Substitutions in a nanobody against a PEGA domain-containing protein

The target is a PEGA domain-containing protein from Gammaproteobacteria: MKILLALLISFTLTACVQTPTRNTEVVDDRPGIAFELPSVASEYYKLRIDGVSYGYVGQYQAGENLLKIIDGTHQVELLSDGEVVYHEEIYLGAGVNRILKVGPHD

The starting nanobody, numbered sequentially rather than by an antibody scheme: QVQLVESGGGLVQAGGSLRLSCAASGFTGNIATAAWFRRAPGKEREFVAAIRISDGVAFYTDSVKGRFTISRDHAKNTVSLQMNSLRPEDTAVYYCATRVPGDPKMYWGQGTRVTVSA

This is the structural model for those sequences.
Amino acid sequence: MKILLALLISFTLTACVQTPTRNTEVVDDRPGIAFELPSVASEYYKLRIDGVSYGYVGQYQAGENLLKIIDGTHQVELLSDGEVVYHEEIYLGAGVNRILKVGPHD
Amino acid sequence: QVQLVESGGGLVQAGGSLRLSCAASGFTGNIATAAWFRRAPGKEREFVAAIRISDGVAFYTDSVKGRFTISRDHAKNTVSLQMNSLRPEDTAVYYCATRVPGDPKMYWGQGTRVTVSA
């Protein structure tokens, strides 16, 4: 009786210690945005989404980094020296990645 | 340890010239692009010029076209900005910037001051 109870307590304590905290690695499953840019100058446009600055767009070129954002509808703008030079309203569904093609001027 | 160091700023009269240089060190690979930005007192930093290092293709903001020339010296790992026909409105702190392929970070120098007197 006492030996069996001691083994049960030992086993349960070991089991509790061995169940790691549920290692929920934060999996970022939000949709993502990347850009196809027409020139070296366009890499230095500022990126603004829903009025929020995301720095220079060059870091989010297709094949480099994906900008993760909440799902839903977004206003995407690129600015050259404070003036909007590209604007698109996009919808992003969960788990969907979009590559936005920034076209050259005529 | 990645570093960008600008030099060549100073005081010059309108119509004069200056040559800025940007020396890059500590990069494990070749830089892909380089750019010059400037920030005038009380204004936001603005784009001036950029160059693709591999082929030397350059781009300029409209206000400096025909007056400024961006160039690269691959052997010295430097990027330069030749500024001619300077105007008082060119007065600013000039910053060098670069990107490295595969690196999400944009690298910036500390800036060099250019003052153009009337």

Every structure and outcome here is computed, so each verdict reflects how a prediction model rates the interface, not a laboratory measurement.

1. What happens when G102F puts an aromatic ring into the binder's CDR3? Predicted affinity rises, and the variant becomes the reference, the best design so far and the base for further substitutions. The starting nanobody cannot be placed reliably on the target, whereas F102 now rests against target E64 and hydrogen bonds to it through its own backbone. Phenylalanine plausibly helps by adding surface and restraining a loop that glycine leaves flexible.

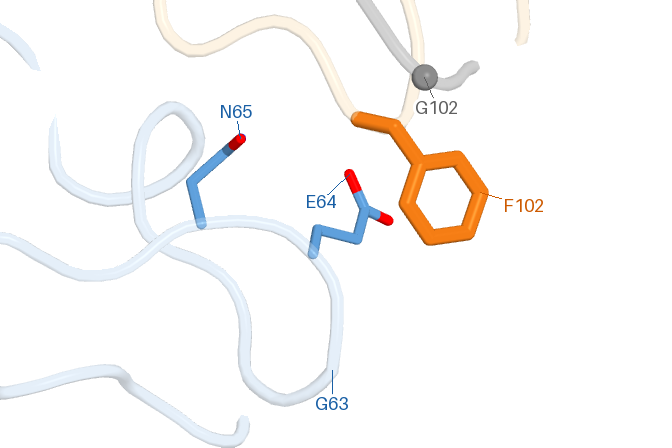
G102F near target G63, E64 and N65, with the old side chain in gray, the new one in orange and target residues in blue. In every panel, a dashed line is a polar contact in that particular model; only those that persist from model to model count as bonds in the text.

2. How does CDR2 respond to the larger side chains of A50N/V57W? The pair scores far below the reference. Binder A50 sits against target Y44 and V57 only grazes target V40, but with both replaced the binding mode becomes uncertain. Crowding is a reasonable guess, although the trial cannot say which substitution is responsible.

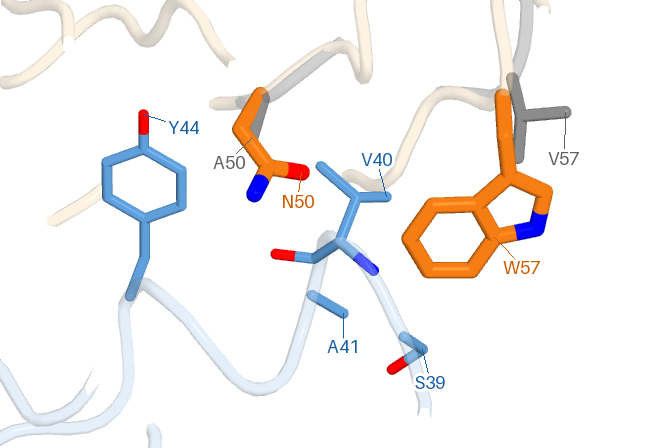
A50N/V57W laid onto the earlier design's pose, with target S39, V40, A41 and Y44.

3. What if F59I trades a ring in CDR2 for a branched hydrophobic side chain? This is a poorer predicted binder, so F59 stays. The phenylalanine lies against target A41, while the isoleucine variant has no dependable placement. Being hydrophobic is apparently not enough at this position.

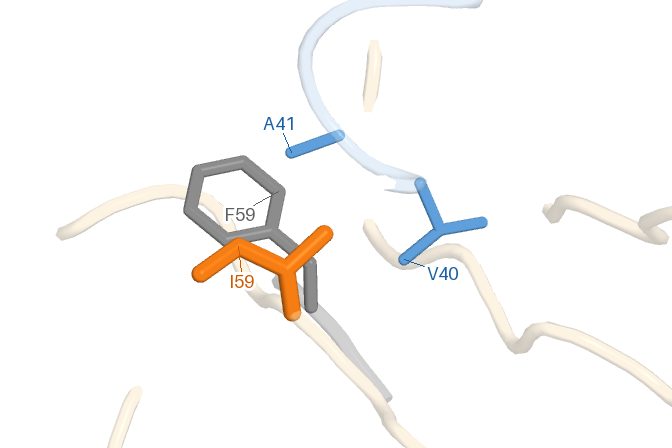
F59I beside target V40 and A41.

4. What does T33P do in CDR1? Predicted affinity falls sharply. Binder T33 touches target V40 and Y44 and hydrogen bonds to the tyrosine, and with proline the model no longer settles on a complex. Proline removes both the hydroxyl and the backbone NH while constraining the loop, any of which could matter.

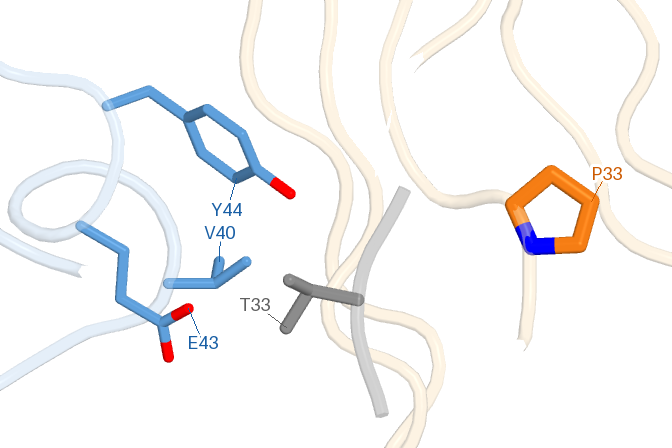
T33P laid onto the earlier design's pose, with target V40, E43 and Y44.

5. Does a positive charge in CDR2, from S54R, make a difference? The variant scores level with the reference and is not kept. Neither serine nor arginine makes a consistent contact with the target, which probably explains why so large a chemical change goes unnoticed.

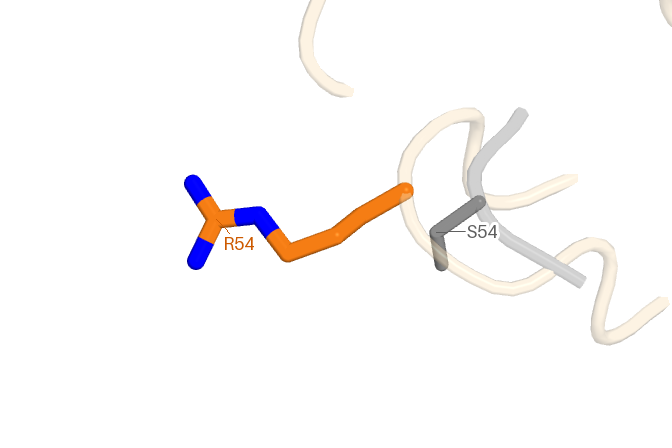
S54R, with no target residue close enough to be drawn.

6. What comes of lengthening an acidic CDR3 side chain with D103E? Predicted affinity hardly moves, and D103 remains. The aspartate brushes target N65, and the glutamate brushes both Q59 and N65. Elsewhere, binder F47 gains contact with target A41 and a backbone hydrogen bond to target D81, binder A50 meets target V40, and binder T61 loses its hydrogen bond to D81. Contacts can be rearranged without any net benefit.

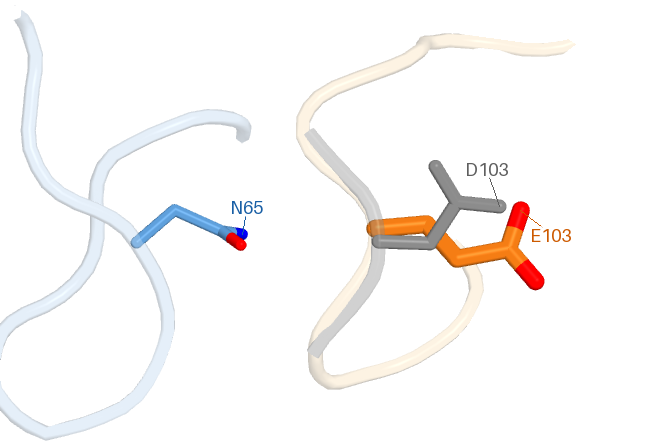
D103E beside target N65.

7. Back in CDR1, how does the small side chain of T33A fare? It scores below the reference. Threonine's contacts with target V40 and Y44 give way to a complex too uncertain to interpret. Alanine lacks proline's backbone constraints, so this milder loss suggests that the missing hydroxyl, or the missing bulk, matters in its own right.

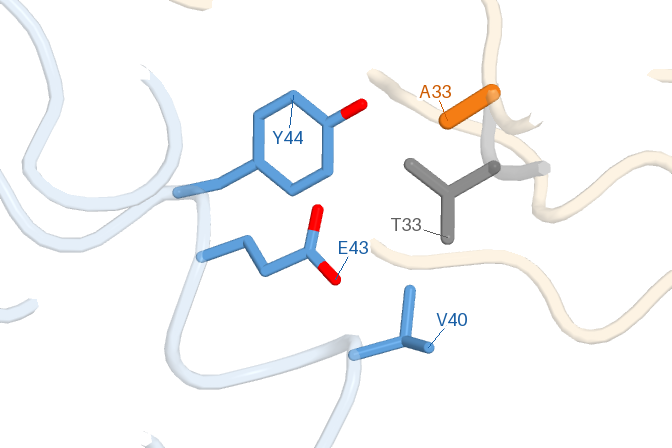
T33A with target V40, E43 and Y44.

8. And what of T33S, which keeps the hydroxyl and drops the methyl group? Predicted affinity rises greatly, making this the new reference. S33 gives up threonine's contact with target V40, keeps the packing and hydrogen bond with Y44, and adds a hydrogen bond to target E43 and another from its backbone to Y44. The backbone of binder A34 also bonds to Y44, while binder F47 leaves that tyrosine for target A41 and D81. Binder F37 loses contact with target Y56, and binder E44 loses its salt bridge to target K46. Taken with proline and alanine, serine suggests that this site favors a hydroxyl with little bulk around it, letting CDR1 settle against the target's helix.

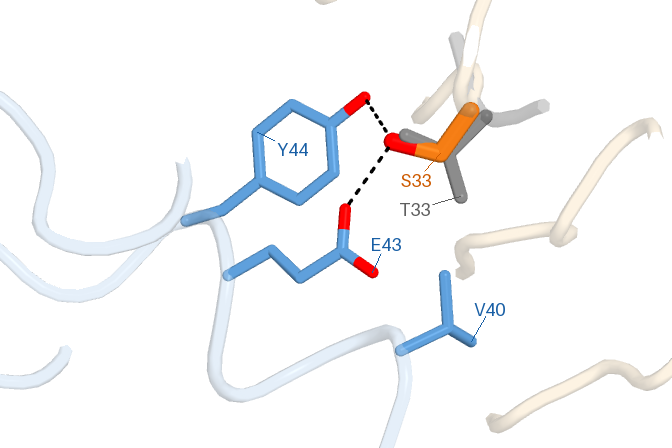
T33S with target V40, E43 and Y44.

9. What follows when P104H replaces a CDR3 proline? The result is about as good a predicted binder as the reference, which stands. Where proline only skims target Q59, histidine bonds to it through the backbone and leans on target N65. Binder F102 meanwhile loses a backbone hydrogen bond that it makes to N65 in the reference, so gain and loss may cancel.

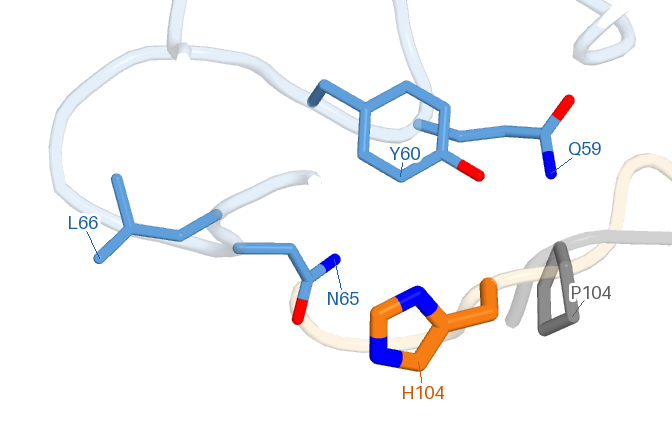
P104H with target Q59, Y60, N65 and L66.

10. Does it matter if F59Y adds a hydroxyl to the CDR2 ring? Predicted affinity is essentially unchanged, and the substitution is set aside. Both rings lie against target S39 and A41, and the added hydroxyl appears to find no partner.

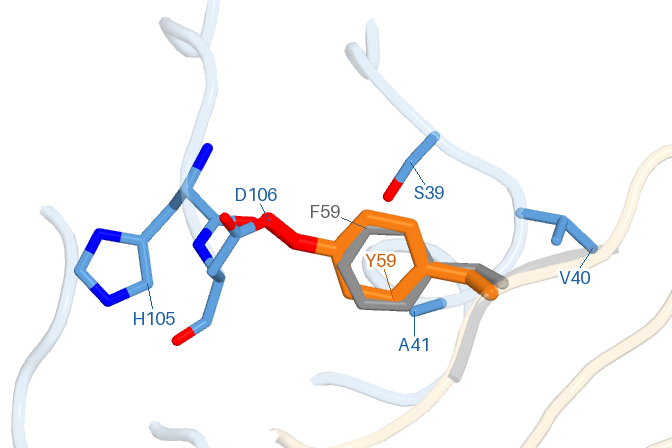
F59Y with target S39, V40, A41, H105 and D106.

11. With S33 in place, what is the effect of restoring glycine through F102G? The reversion scores below the reference. F102 rests on target E64 and makes backbone hydrogen bonds to E64 and N65, whereas glycine keeps only a faint contact with N65. Glycine could in principle form the same bonds, so the phenylalanine side chain probably helps hold the backbone in position.

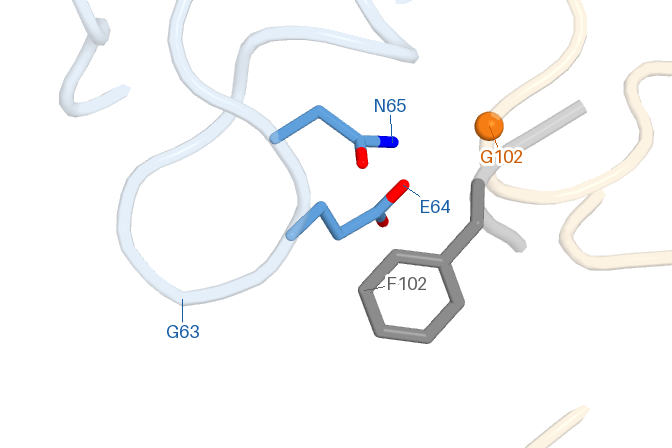
F102G near target G63, E64 and N65.

12. How does CDR3 take R99K/F102T, which swaps one positive residue for another and a ring for a small polar group? This is a far poorer predicted binder. In the reference, binder R99 forms salt bridges with target E43 and E64, lies against E43 and G58, and hydrogen bonds to the G58 backbone, while F102 holds target E64 and N65. The variant cannot be docked with confidence. Lysine may be unable to span the partners of arginine's broad guanidinium group, but the loss of F102 confounds that reading.

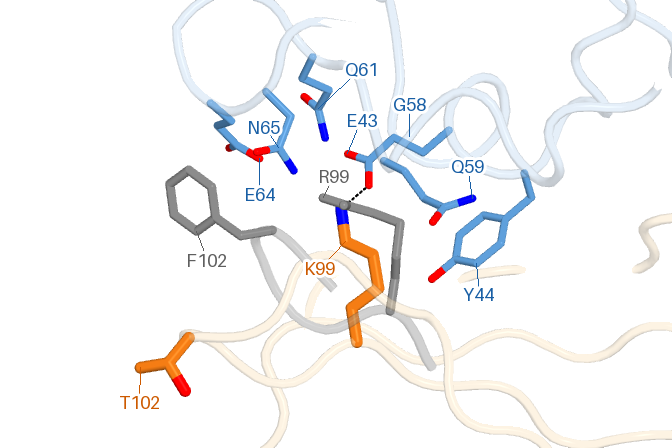
R99K/F102T among target residues including E43, G58, E64 and N65.

13. What about R99Q alone, a polar but neutral replacement? Predicted affinity drops steeply. Without the arginine that bridges target E43 and E64, no reliable binding mode emerges, even with F102 present. This trial isolates position 99 and suggests that its charge, its reach or both are central to the interface.

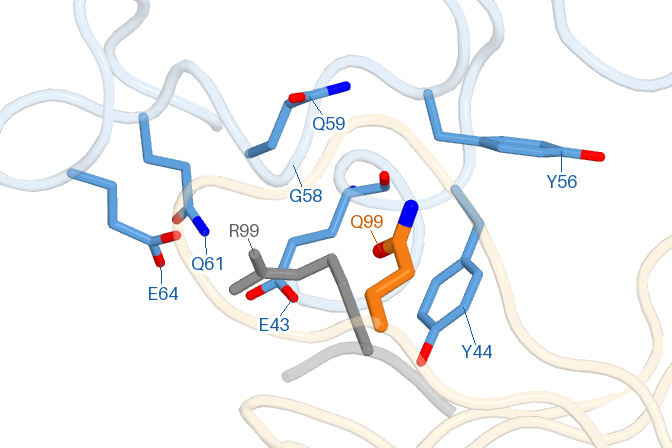
R99Q laid onto the earlier design's pose, with target residues including E43, G58 and E64.

14. Where does A34V, a modest enlargement in CDR1, leave the design? It scores below the reference. The backbone hydrogen bond from A34 to target Y44 dwindles to a glancing contact, and binder F102 loses its backbone bond to target N65. A branched side chain may shift the main chain enough to disturb both.

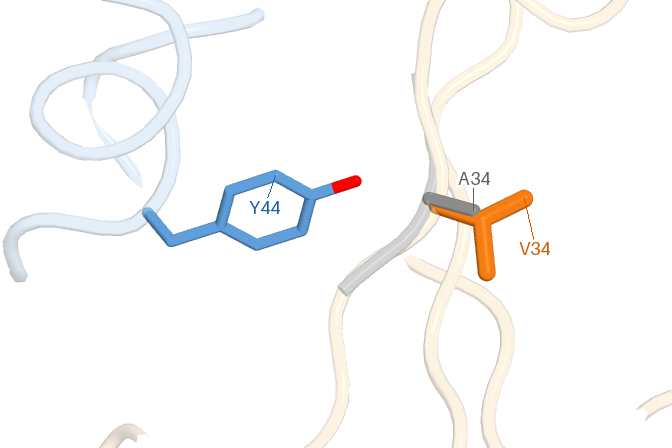
A34V beside target Y44.

15. What happens when F59D replaces the CDR2 ring with a short acid? The variant is a better predicted binder and becomes the reference. Phenylalanine simply lies against target S39 and A41, whereas aspartate nestles against V40 and A41 and hydrogen bonds to their backbone. These residues begin a helix, where exposed NH groups commonly welcome a carboxylate. That would explain why aspartate offers something that isoleucine and tyrosine do not.

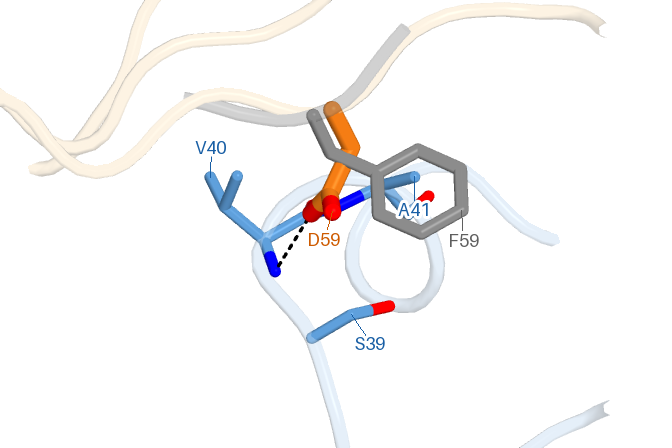
F59D with target S39, V40 and A41.

16. How do tyrosines in CDR1 and CDR3, A35Y/D103Y, affect the design? Predicted affinity falls a long way. Binder position 35 contacts target Y44 before and after, and position 103 stays at the fringe of target Q59. Binder S33, however, loses its packing and hydrogen bonds with Y44. The bulk of nearby Y35 is the likelier cause, though neither substitution is tested alone.

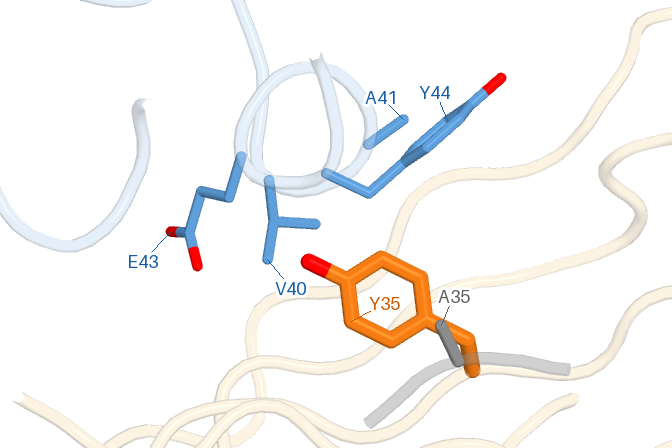
A35Y with target V40, A41, E43 and Y44.

17. What if P101Y/P104K replaces both CDR3 prolines? The pair scores above the reference and takes its place. Y101, like the proline before it, scarcely reaches target E64. K104 turns a marginal contact with target Q59 into a backbone hydrogen bond, lies along target Y60 and N65, and bonds to the backbone of target L66. The gain comes despite lost hydrogen bonds from binder R99 to target G58 and from binder F102 to target N65. The contacts point toward lysine, but histidine also gains contacts here without benefit, and a contribution from Y101 cannot be excluded.

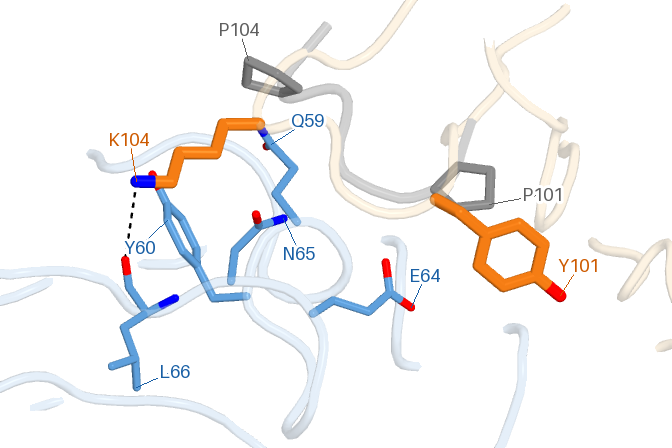
P101Y/P104K with target Q59, Y60, E64, N65 and L66.

18. What results from D59Q/R99E, which neutralizes a charge in CDR2 and reverses one in CDR3? It is a much poorer predicted binder, and the reference stands. D59's bonds to the backbone of target V40 and A41, and R99's salt bridges to target E43 and E64, give way to an unresolved complex. Repulsion between E99 and those glutamates is plausible, though the share due to Q59 is unknown.

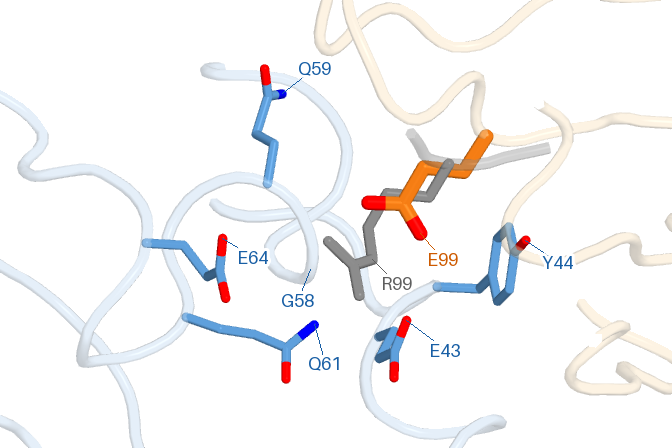
R99E among target residues including E43, G58 and E64.

The best design overall comes from trial 17, carries T33S/F59D/P101Y/G102F/P104K, and scores far above the start with a confidently predicted interface: QVQLVESGGGLVQAGGSLRLSCAASGFTGNIASAAWFRRAPGKEREFVAAIRISDGVADYTDSVKGRFTISRDHAKNTVSLQMNSLRPEDTAVYYCATRVYFDKKMYWGQGTRVTVSA

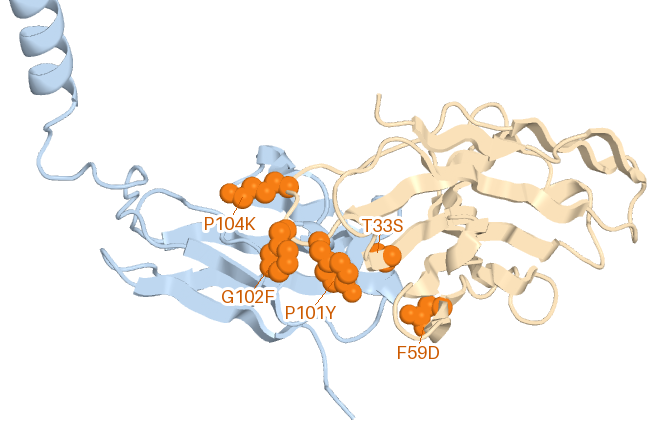
The whole final complex, with the target in pale blue, the binder in pale orange and side chains that differ from the start as orange spheres.

What, then, does this target want from a binder? The predictions favor small residues around target Y44: serine at binder position 33 for hydrogen bonding, and alanines at 34, 35 and 50. Binder F37 and M106 also touch that tyrosine, and W108 meets target Y56, although no trial varies them. At binder position 59, aspartate does best among the residues tried, apparently by engaging the backbone of target V40 and A41.

In CDR3, the predictions favor arginine at 99 to bridge target E43 and E64, phenylalanine at 102 against E64, and lysine at 104 reaching target Y60, N65 and L66, with the caveat that K104 is tested only alongside Y101. S54R and D103E offer no predicted gain. The changes to avoid are removing the hydroxyl at 33, adding bulk near target Y44, placing isoleucine at 59, returning 102 to glycine, and giving up the arginine at 99.